# Designing a minibinder against an Acidithiobacillus DUF4935 domain-containing protein

Here is our target: MKHIFIDANIFVSFFEIKSDNLSELEKLVGLVKSKAAMLWLPEQTKREFWRNREKSIKKYLQDFEQLNSLGTPPLLVREHRDFDELKNKAEEVGVLRREIAKSIKENIDKQKTNADKIIRKLFDVAIPIDTDNEEIFKSSWQRSLCHLPPGKSDDIGDRLCWVGLLKSLPEKATLHIVSDDSDYKNEGFSDDIRPYLEYEWRSKNGGTVKLWNGSSSD

And here is the starting binder: RRRRRRKALLKIFNESESEDFKKFGKEFVEFVKENKDDDDDDDDDDDDLLDDVDEDDFKKFLKKQNKNGFFKSSGMMIIFPLYYLFLSN

In silico complex, binder last:
Amino acid sequence: MKHIFIDANIFVSFFEIKSDNLSELEKLVGLVKSKAAMLWLPEQTKREFWRNREKSIKKYLQDFEQLNSLGTPPLLVREHRDFDELKNKAEEVGVLRREIAKSIKENIDKQKTNADKIIRKLFDVAIPIDTDNEEIFKSSWQRSLCHLPPGKSDDIGDRLCWVGLLKSLPEKATLHIVSDDSDYKNEGFSDDIRPYLEYEWRSKNGGTVKLWNGSSSD
Amino acid sequence: RRRRRRKALLKIFNESESEDFKKFGKEFVEFVKENKDDDDDDDDDDDDLLDDVDEDDFKKFLKKQNKNGFFKSSGMMIIFPLYYLFLSN
């Protein structure tokens, strides 16, 4: 049985996936329902997704709104008899761009994009982990103070998810972590999971843990 | 077994309506072929064996494709690990 954890940043990345590729991800909802694989969803992951969602989408849209600037054309171009028509058409395109962006922003604010629909379906069929649990929070805080992975010095969120997984999955589980985040990744030359996390999972759960990192560069 | 997995993977990818999925699948099959030292190309025409895909080969392929800007910008570097994890059982 495969046990899967998907980092919040992976869910946020769904907003950059083409519609036809996004429909392939919708097939995953059925596989989770059929118990072909177990998807685990810490409440902390869900909160991180919602908290970061609009910021990330806004960044994606800013580049779109800037694409068709005429800039500062050379004087010879600006003096051409057809330049006023070009300027008018560019203004028309600009209006349409702003209307498209406005409509998309409204759907984003209402949580109605295609990616939102697929993510919500996945969240609904996933197995929740209550990371608001006081024991999980205390353990995660202690890990942060001791600089134990996953995560950096002040970032407790990844630690909440990790401790939640350790306490919630059955014994001898094979856990697959899907994340772009360096917080799970080995700091050496390997792209594998951090040795400390692999050892901890093996020693406390008795199973194996694997990292699926789709990107190592920005 | 790798020959069977190559045929099964090619069929799955070719049946997708996504052109990015088809392209990624073709490159995965070529990757598996290139890393196979086998003169016997006797393909078994039976059966789709999705769960016969070698996880280590798939991870090596993903690592190679991570250097490919096309698949990064299309989202395939996110989609394919999820697809493999949920569909290969």

The site offers hydrophobic residues such as Ile6, Leu28 and Leu31, a polar stretch around Asn21 and Glu24, and a strand bearing Trp212. Our 89-residue binder meets it mainly through helices 2, 4 and 5 and nearby loops. Every structure and binding effect here is predicted from computer models, not measured.

Each trial swaps binder residues in the working design, our best so far.

## 1. Position 86

We begin with phenylalanine 86 to valine, which is predicted to be tolerated. From helix 5, the ring reaches the target's Ile4, Leu28, Leu31, Val32, Ala37 and Leu39. Valine keeps only Leu28 and Leu31, so the extra reach apparently adds little. With no gain, we keep phenylalanine.

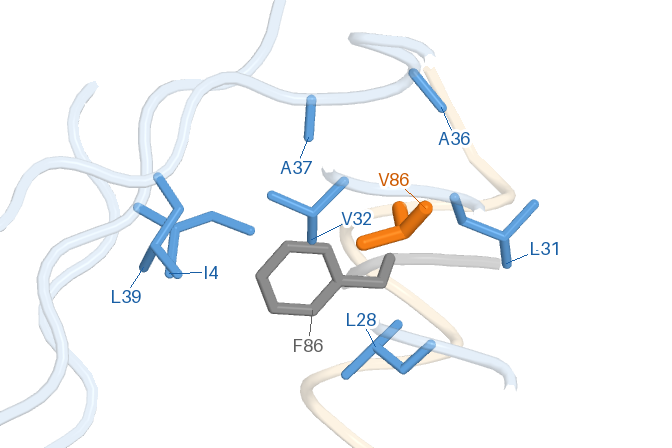
Phenylalanine 86 to valine near Leu28 and Leu31, with the old side chain gray, the new one orange and target residues blue. Each close-up shows one of several predicted models, with close polar atoms joined by dashes; some don't hold up in repeat predictions, and the text doesn't count them.

## 2. Position 82

With leucine 82 to phenylalanine, also in helix 5, the modelled interface deteriorates. The ring retains the target's Ile6 and Leu28 but loses Phe14 and Val178, while binder Leu87 leaves target Leu31. Shape probably matters here as well as hydrophobicity. Leucine stays.

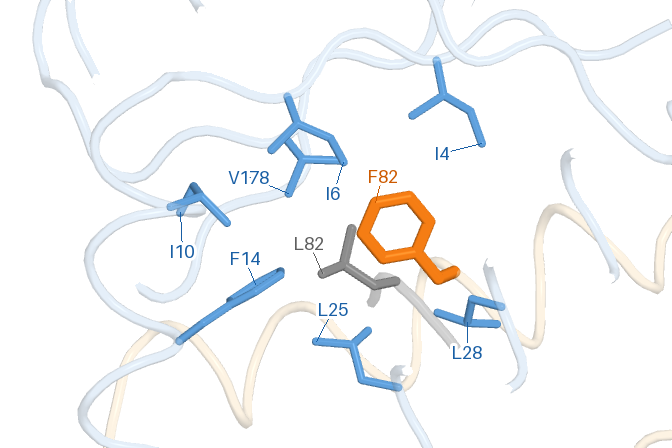
Leucine 82 to phenylalanine among target Ile6, Phe14, Leu28 and Val178.

## 3. Position 16

Serine 16 to lysine comes out far behind in the prediction. This loop serine hydrogen-bonds to the target's Glu24. Lysine might seem a natural partner for glutamate, but the binder finds no reliable placement. Perhaps the spot needs a small side chain, so we keep serine.

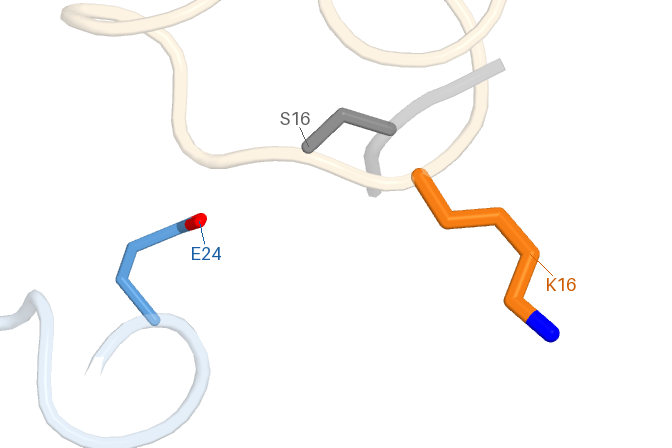
Serine 16 to lysine beside target Glu24.

## 4. Position 20

Aspartate 20 to glutamate, in helix 2, leaves predicted binding about the same. The longer acid keeps a hydrogen bond to the target's Asn21 but loses the salt bridge to Lys18. New contacts, including one between binder Ser74 and target Glu16, may compensate. We retain aspartate.

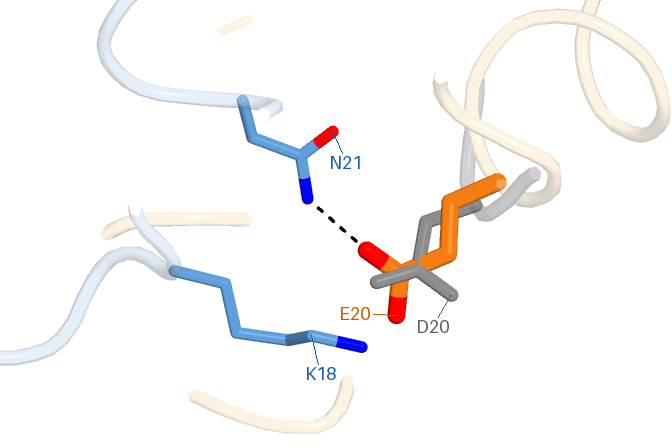
Aspartate 20 to glutamate near target Lys18 and Asn21.

## 5. Positions 16 and 83

Now we pair serine 16 to asparagine with tyrosine 83 to asparagine, and predicted binding is much weaker. Before the swaps, Ser16 bonds to the target's Glu24, and Tyr83 in helix 5 only grazes Glu24 and Leu28. Afterwards, the binder's position is uncertain. We cannot separate the swaps' effects, and take neither.

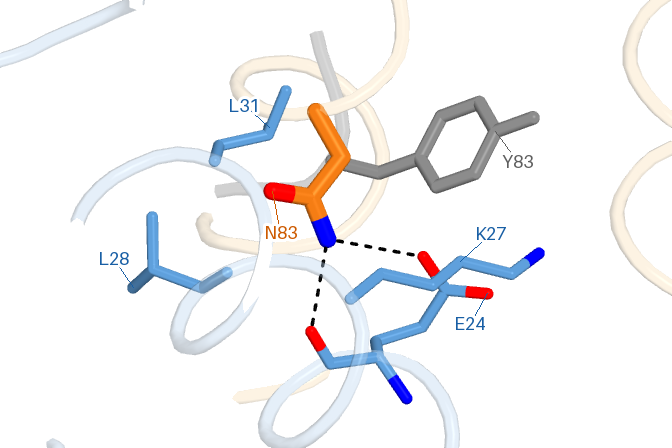
Tyrosine 83 to asparagine near target Glu24 and Leu28.

## 6. Position 76

Methionine 76 to arginine is predicted to be severely damaging. This helix 5 methionine merely brushes the target's Asn21, yet with arginine no dependable binding arrangement emerges. So light a contact does not explain the loss. Methionine remains.

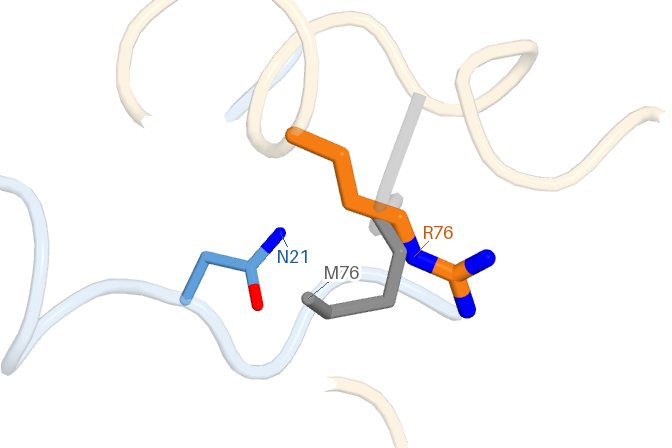
Methionine 76 to arginine beside target Asn21.

## 7. Position 78

When we change isoleucine 78 to tyrosine, the modelled interface improves. From helix 5, isoleucine touches the target's Phe14. Tyrosine instead lies against Ile10, Val178, Asp180 and Gly214, hydrogen-bonding to Asp180 and the Gly214 backbone. Binder Asn66 also bonds to that backbone, while Leu82 gives up target Val178. A ring with a polar tip plausibly suits this boundary between greasy and polar surface. Tyr78 joins the working design.

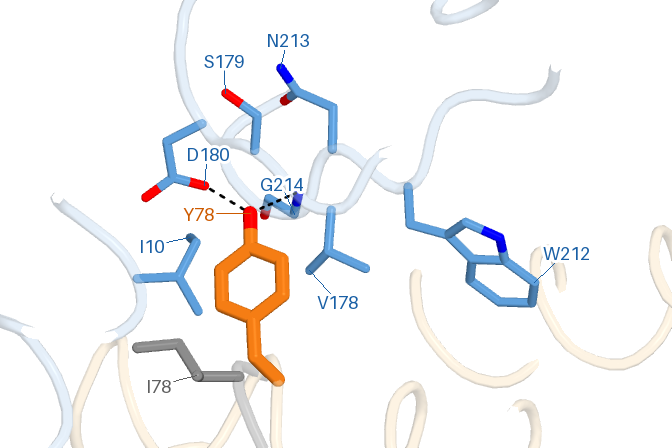
Isoleucine 78 to tyrosine among target Ile10, Val178, Asp180 and Gly214.

## 8. Positions 20 and 21

Back in helix 2, aspartate 20 to valine with phenylalanine 21 to histidine makes the modelled interaction weaker. Histidine keeps the ring's contact with the target's Glu24 and adds a hydrogen bond. Valine, however, cannot replace aspartate's polar links to Lys18 and Asn21, and binder Ser18 loses its bond to Asn21 too. Those losses may outweigh the gains, though neither swap is isolated. We drop both.

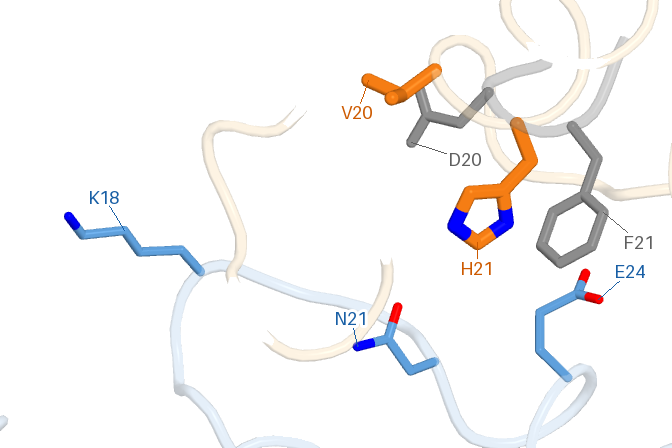
Aspartate 20 to valine and phenylalanine 21 to histidine near target Lys18, Asn21 and Glu24.

## 9. Position 73

Serine 73 to lysine comes out behind in the prediction. In the working design, this loop serine rests against the target's Glu16 and hydrogen-bonds to its backbone. Lysine makes no lasting contact, suggesting that a short hydroxyl fits better than a long, flexible charge. Serine stays.

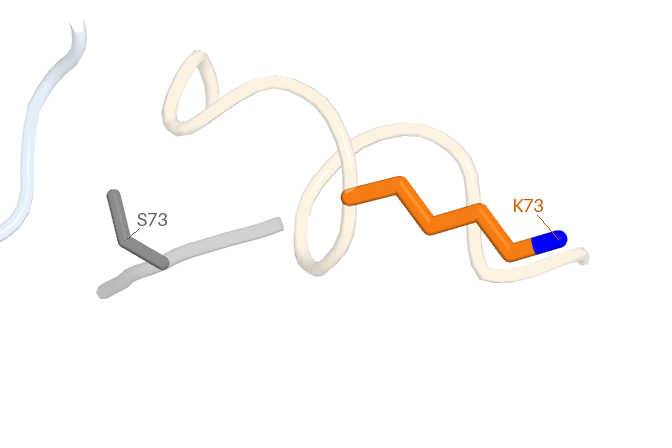
Serine 73 to lysine, with the old binder laid onto the new pose and no target residue close enough to draw.

## 10. Positions 82 and 84

For leucine 82 to arginine plus tyrosine 84 to phenylalanine, the modelled interface deteriorates sharply. The original residues touch the target's Ile6 and Leu28, and its Trp212, respectively, but the variant cannot be placed with certainty. Burying a charge among hydrophobic residues is a plausible cause, although we cannot clear the other swap. Neither is kept.

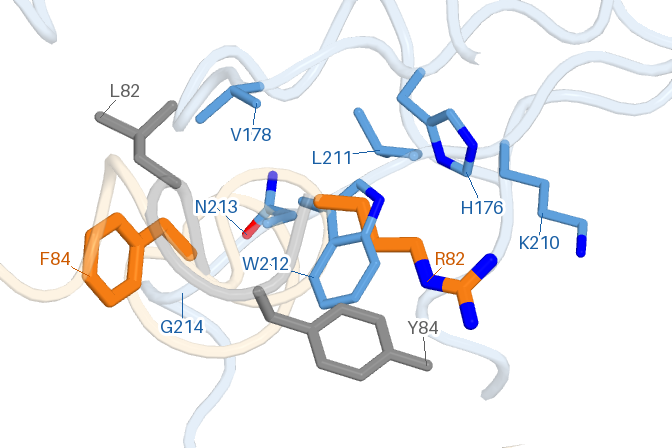
Leucine 82 to arginine and tyrosine 84 to phenylalanine, laid onto the earlier design's pose near target Val178 and Trp212.

## 11. Position 59

With lysine 59 to arginine, in helix 4, predicted binding is stronger. Both residues lie against the target's Trp212 and hydrogen-bond to the Leu211 backbone, so the contacts alone don't explain the gain. Arginine's flat, charged head may sit better against tryptophan. We carry Arg59 forward.

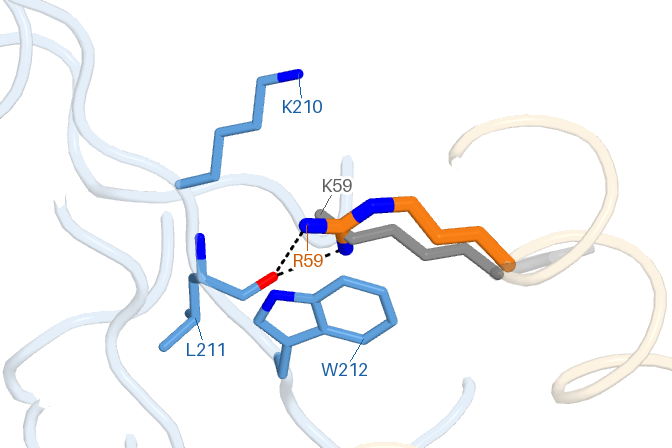
Lysine 59 to arginine beside target Leu211 and Trp212.

## 12. Position 58

Next door, phenylalanine 58 to threonine makes the modelled interaction far weaker. Threonine still touches the target's Trp212, but presumably covers less of it. Elsewhere, binder Asp20 loses target Asn21, while Arg59 gains a salt bridge to target Asp192, hinting that the binder shifts. We keep the ring.

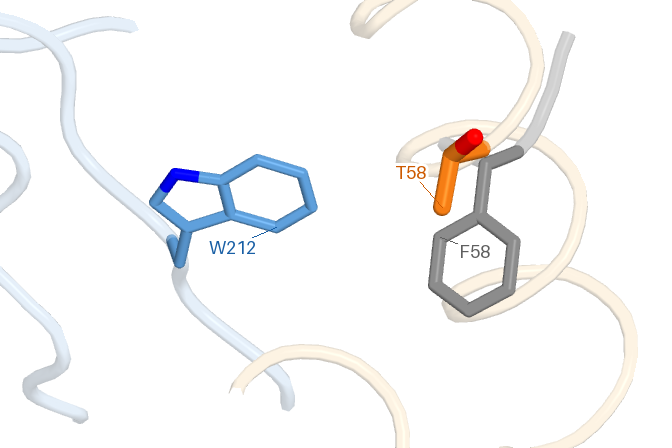
Phenylalanine 58 to threonine against target Trp212.

## 13. Positions 85 and 86

Leucine 85 to isoleucine together with phenylalanine 86 to valine is predicted to be advantageous. Isoleucine keeps leucine's target partners, Ile4, His176 and Trp212, and valine again keeps only Leu28 and Leu31. Valine alone was neutral in an earlier design, but isoleucine is untested alone, so the credit belongs to the pair, perhaps through a snugger fit. Both enter the working design.

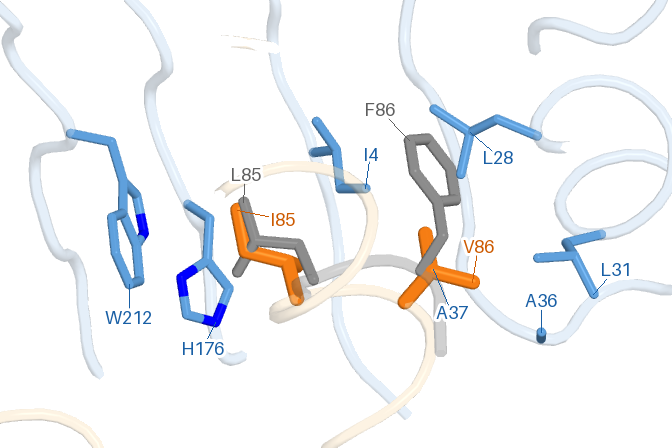
Leucine 85 to isoleucine and phenylalanine 86 to valine near target Ile4, Leu28, Leu31, His176 and Trp212.

## 14. Position 79

Isoleucine 79 to leucine, in helix 5, makes no appreciable difference to the prediction. Leucine preserves contact with the target's Ile17 and Asn21 and adds Leu25. Either shape seems acceptable, and isoleucine stays.

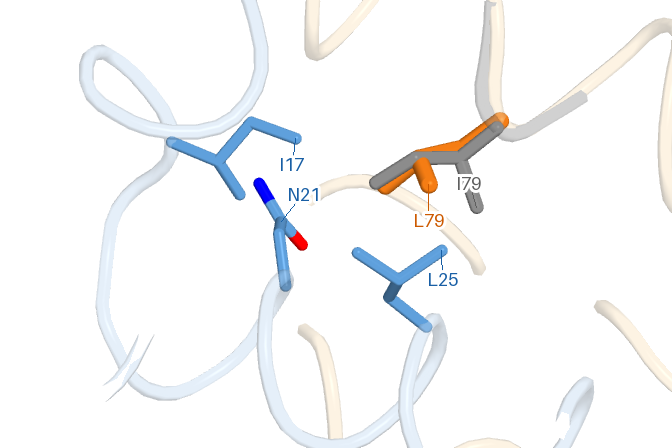
Isoleucine 79 to leucine near target Ile17, Asn21 and Leu25.

## 15. Positions 82 and 88

Combining leucine 82 to isoleucine with serine 88 to valine gives weaker predicted binding. Isoleucine holds the target's Ile6 and Leu28 and adds Val178. At the end of helix 5, valine lacks the hydroxyl that bonds to target Lys2. That lost bond could matter, but either swap may be responsible, and we take neither.

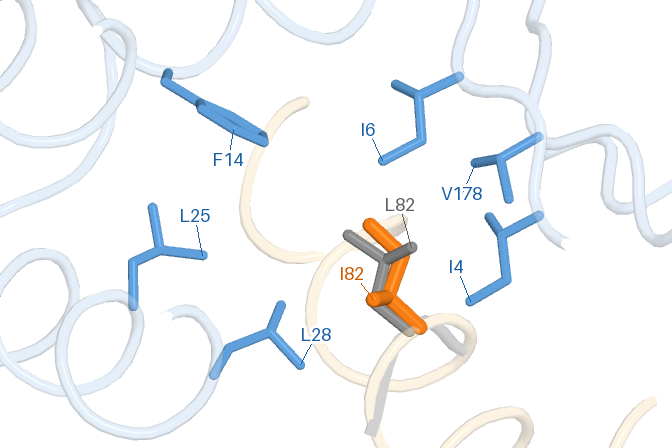
Leucine 82 to isoleucine among target Ile6, Leu28 and Val178.

## What this target wants

Our best design comes from trial 13: RRRRRRKALLKIFNESESEDFKKFGKEFVEFVKENKDDDDDDDDDDDDLLDDVDEDDFRKFLKKQNKNGFFKSSGMMYIFPLYYIVLSN

It carries Arg59, Tyr78, Ile85 and Val86, and comes out far ahead of the start in the prediction, with a confidently modelled interface.

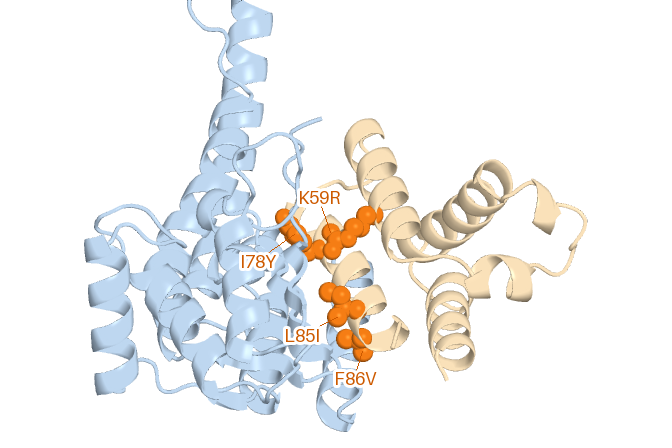
The final complex, with the target pale blue, the binder pale orange and side chains that differ from the start as orange spheres.

The predictions favor a well-fitted hydrophobic face on helix 5: leucine at 82 against the target's Ile6 and Leu28, the isoleucine and valine pair at 85 and 86, and isoleucine or leucine at 79. At 78, they favor tyrosine, reaching from target Ile10 to the Gly214 backbone. Around the target's Trp212, they prefer phenylalanine at 58 and arginine at 59.

At the polar edge, the models support serines at 16 and 73, an acid at 20 and, less certainly, serine at 88. They argue against lysine at 16 or 73, arginine at 76, threonine at 58 and phenylalanine at 82. Here, neither a nearby opposite charge nor an added contact guarantees stronger predicted binding.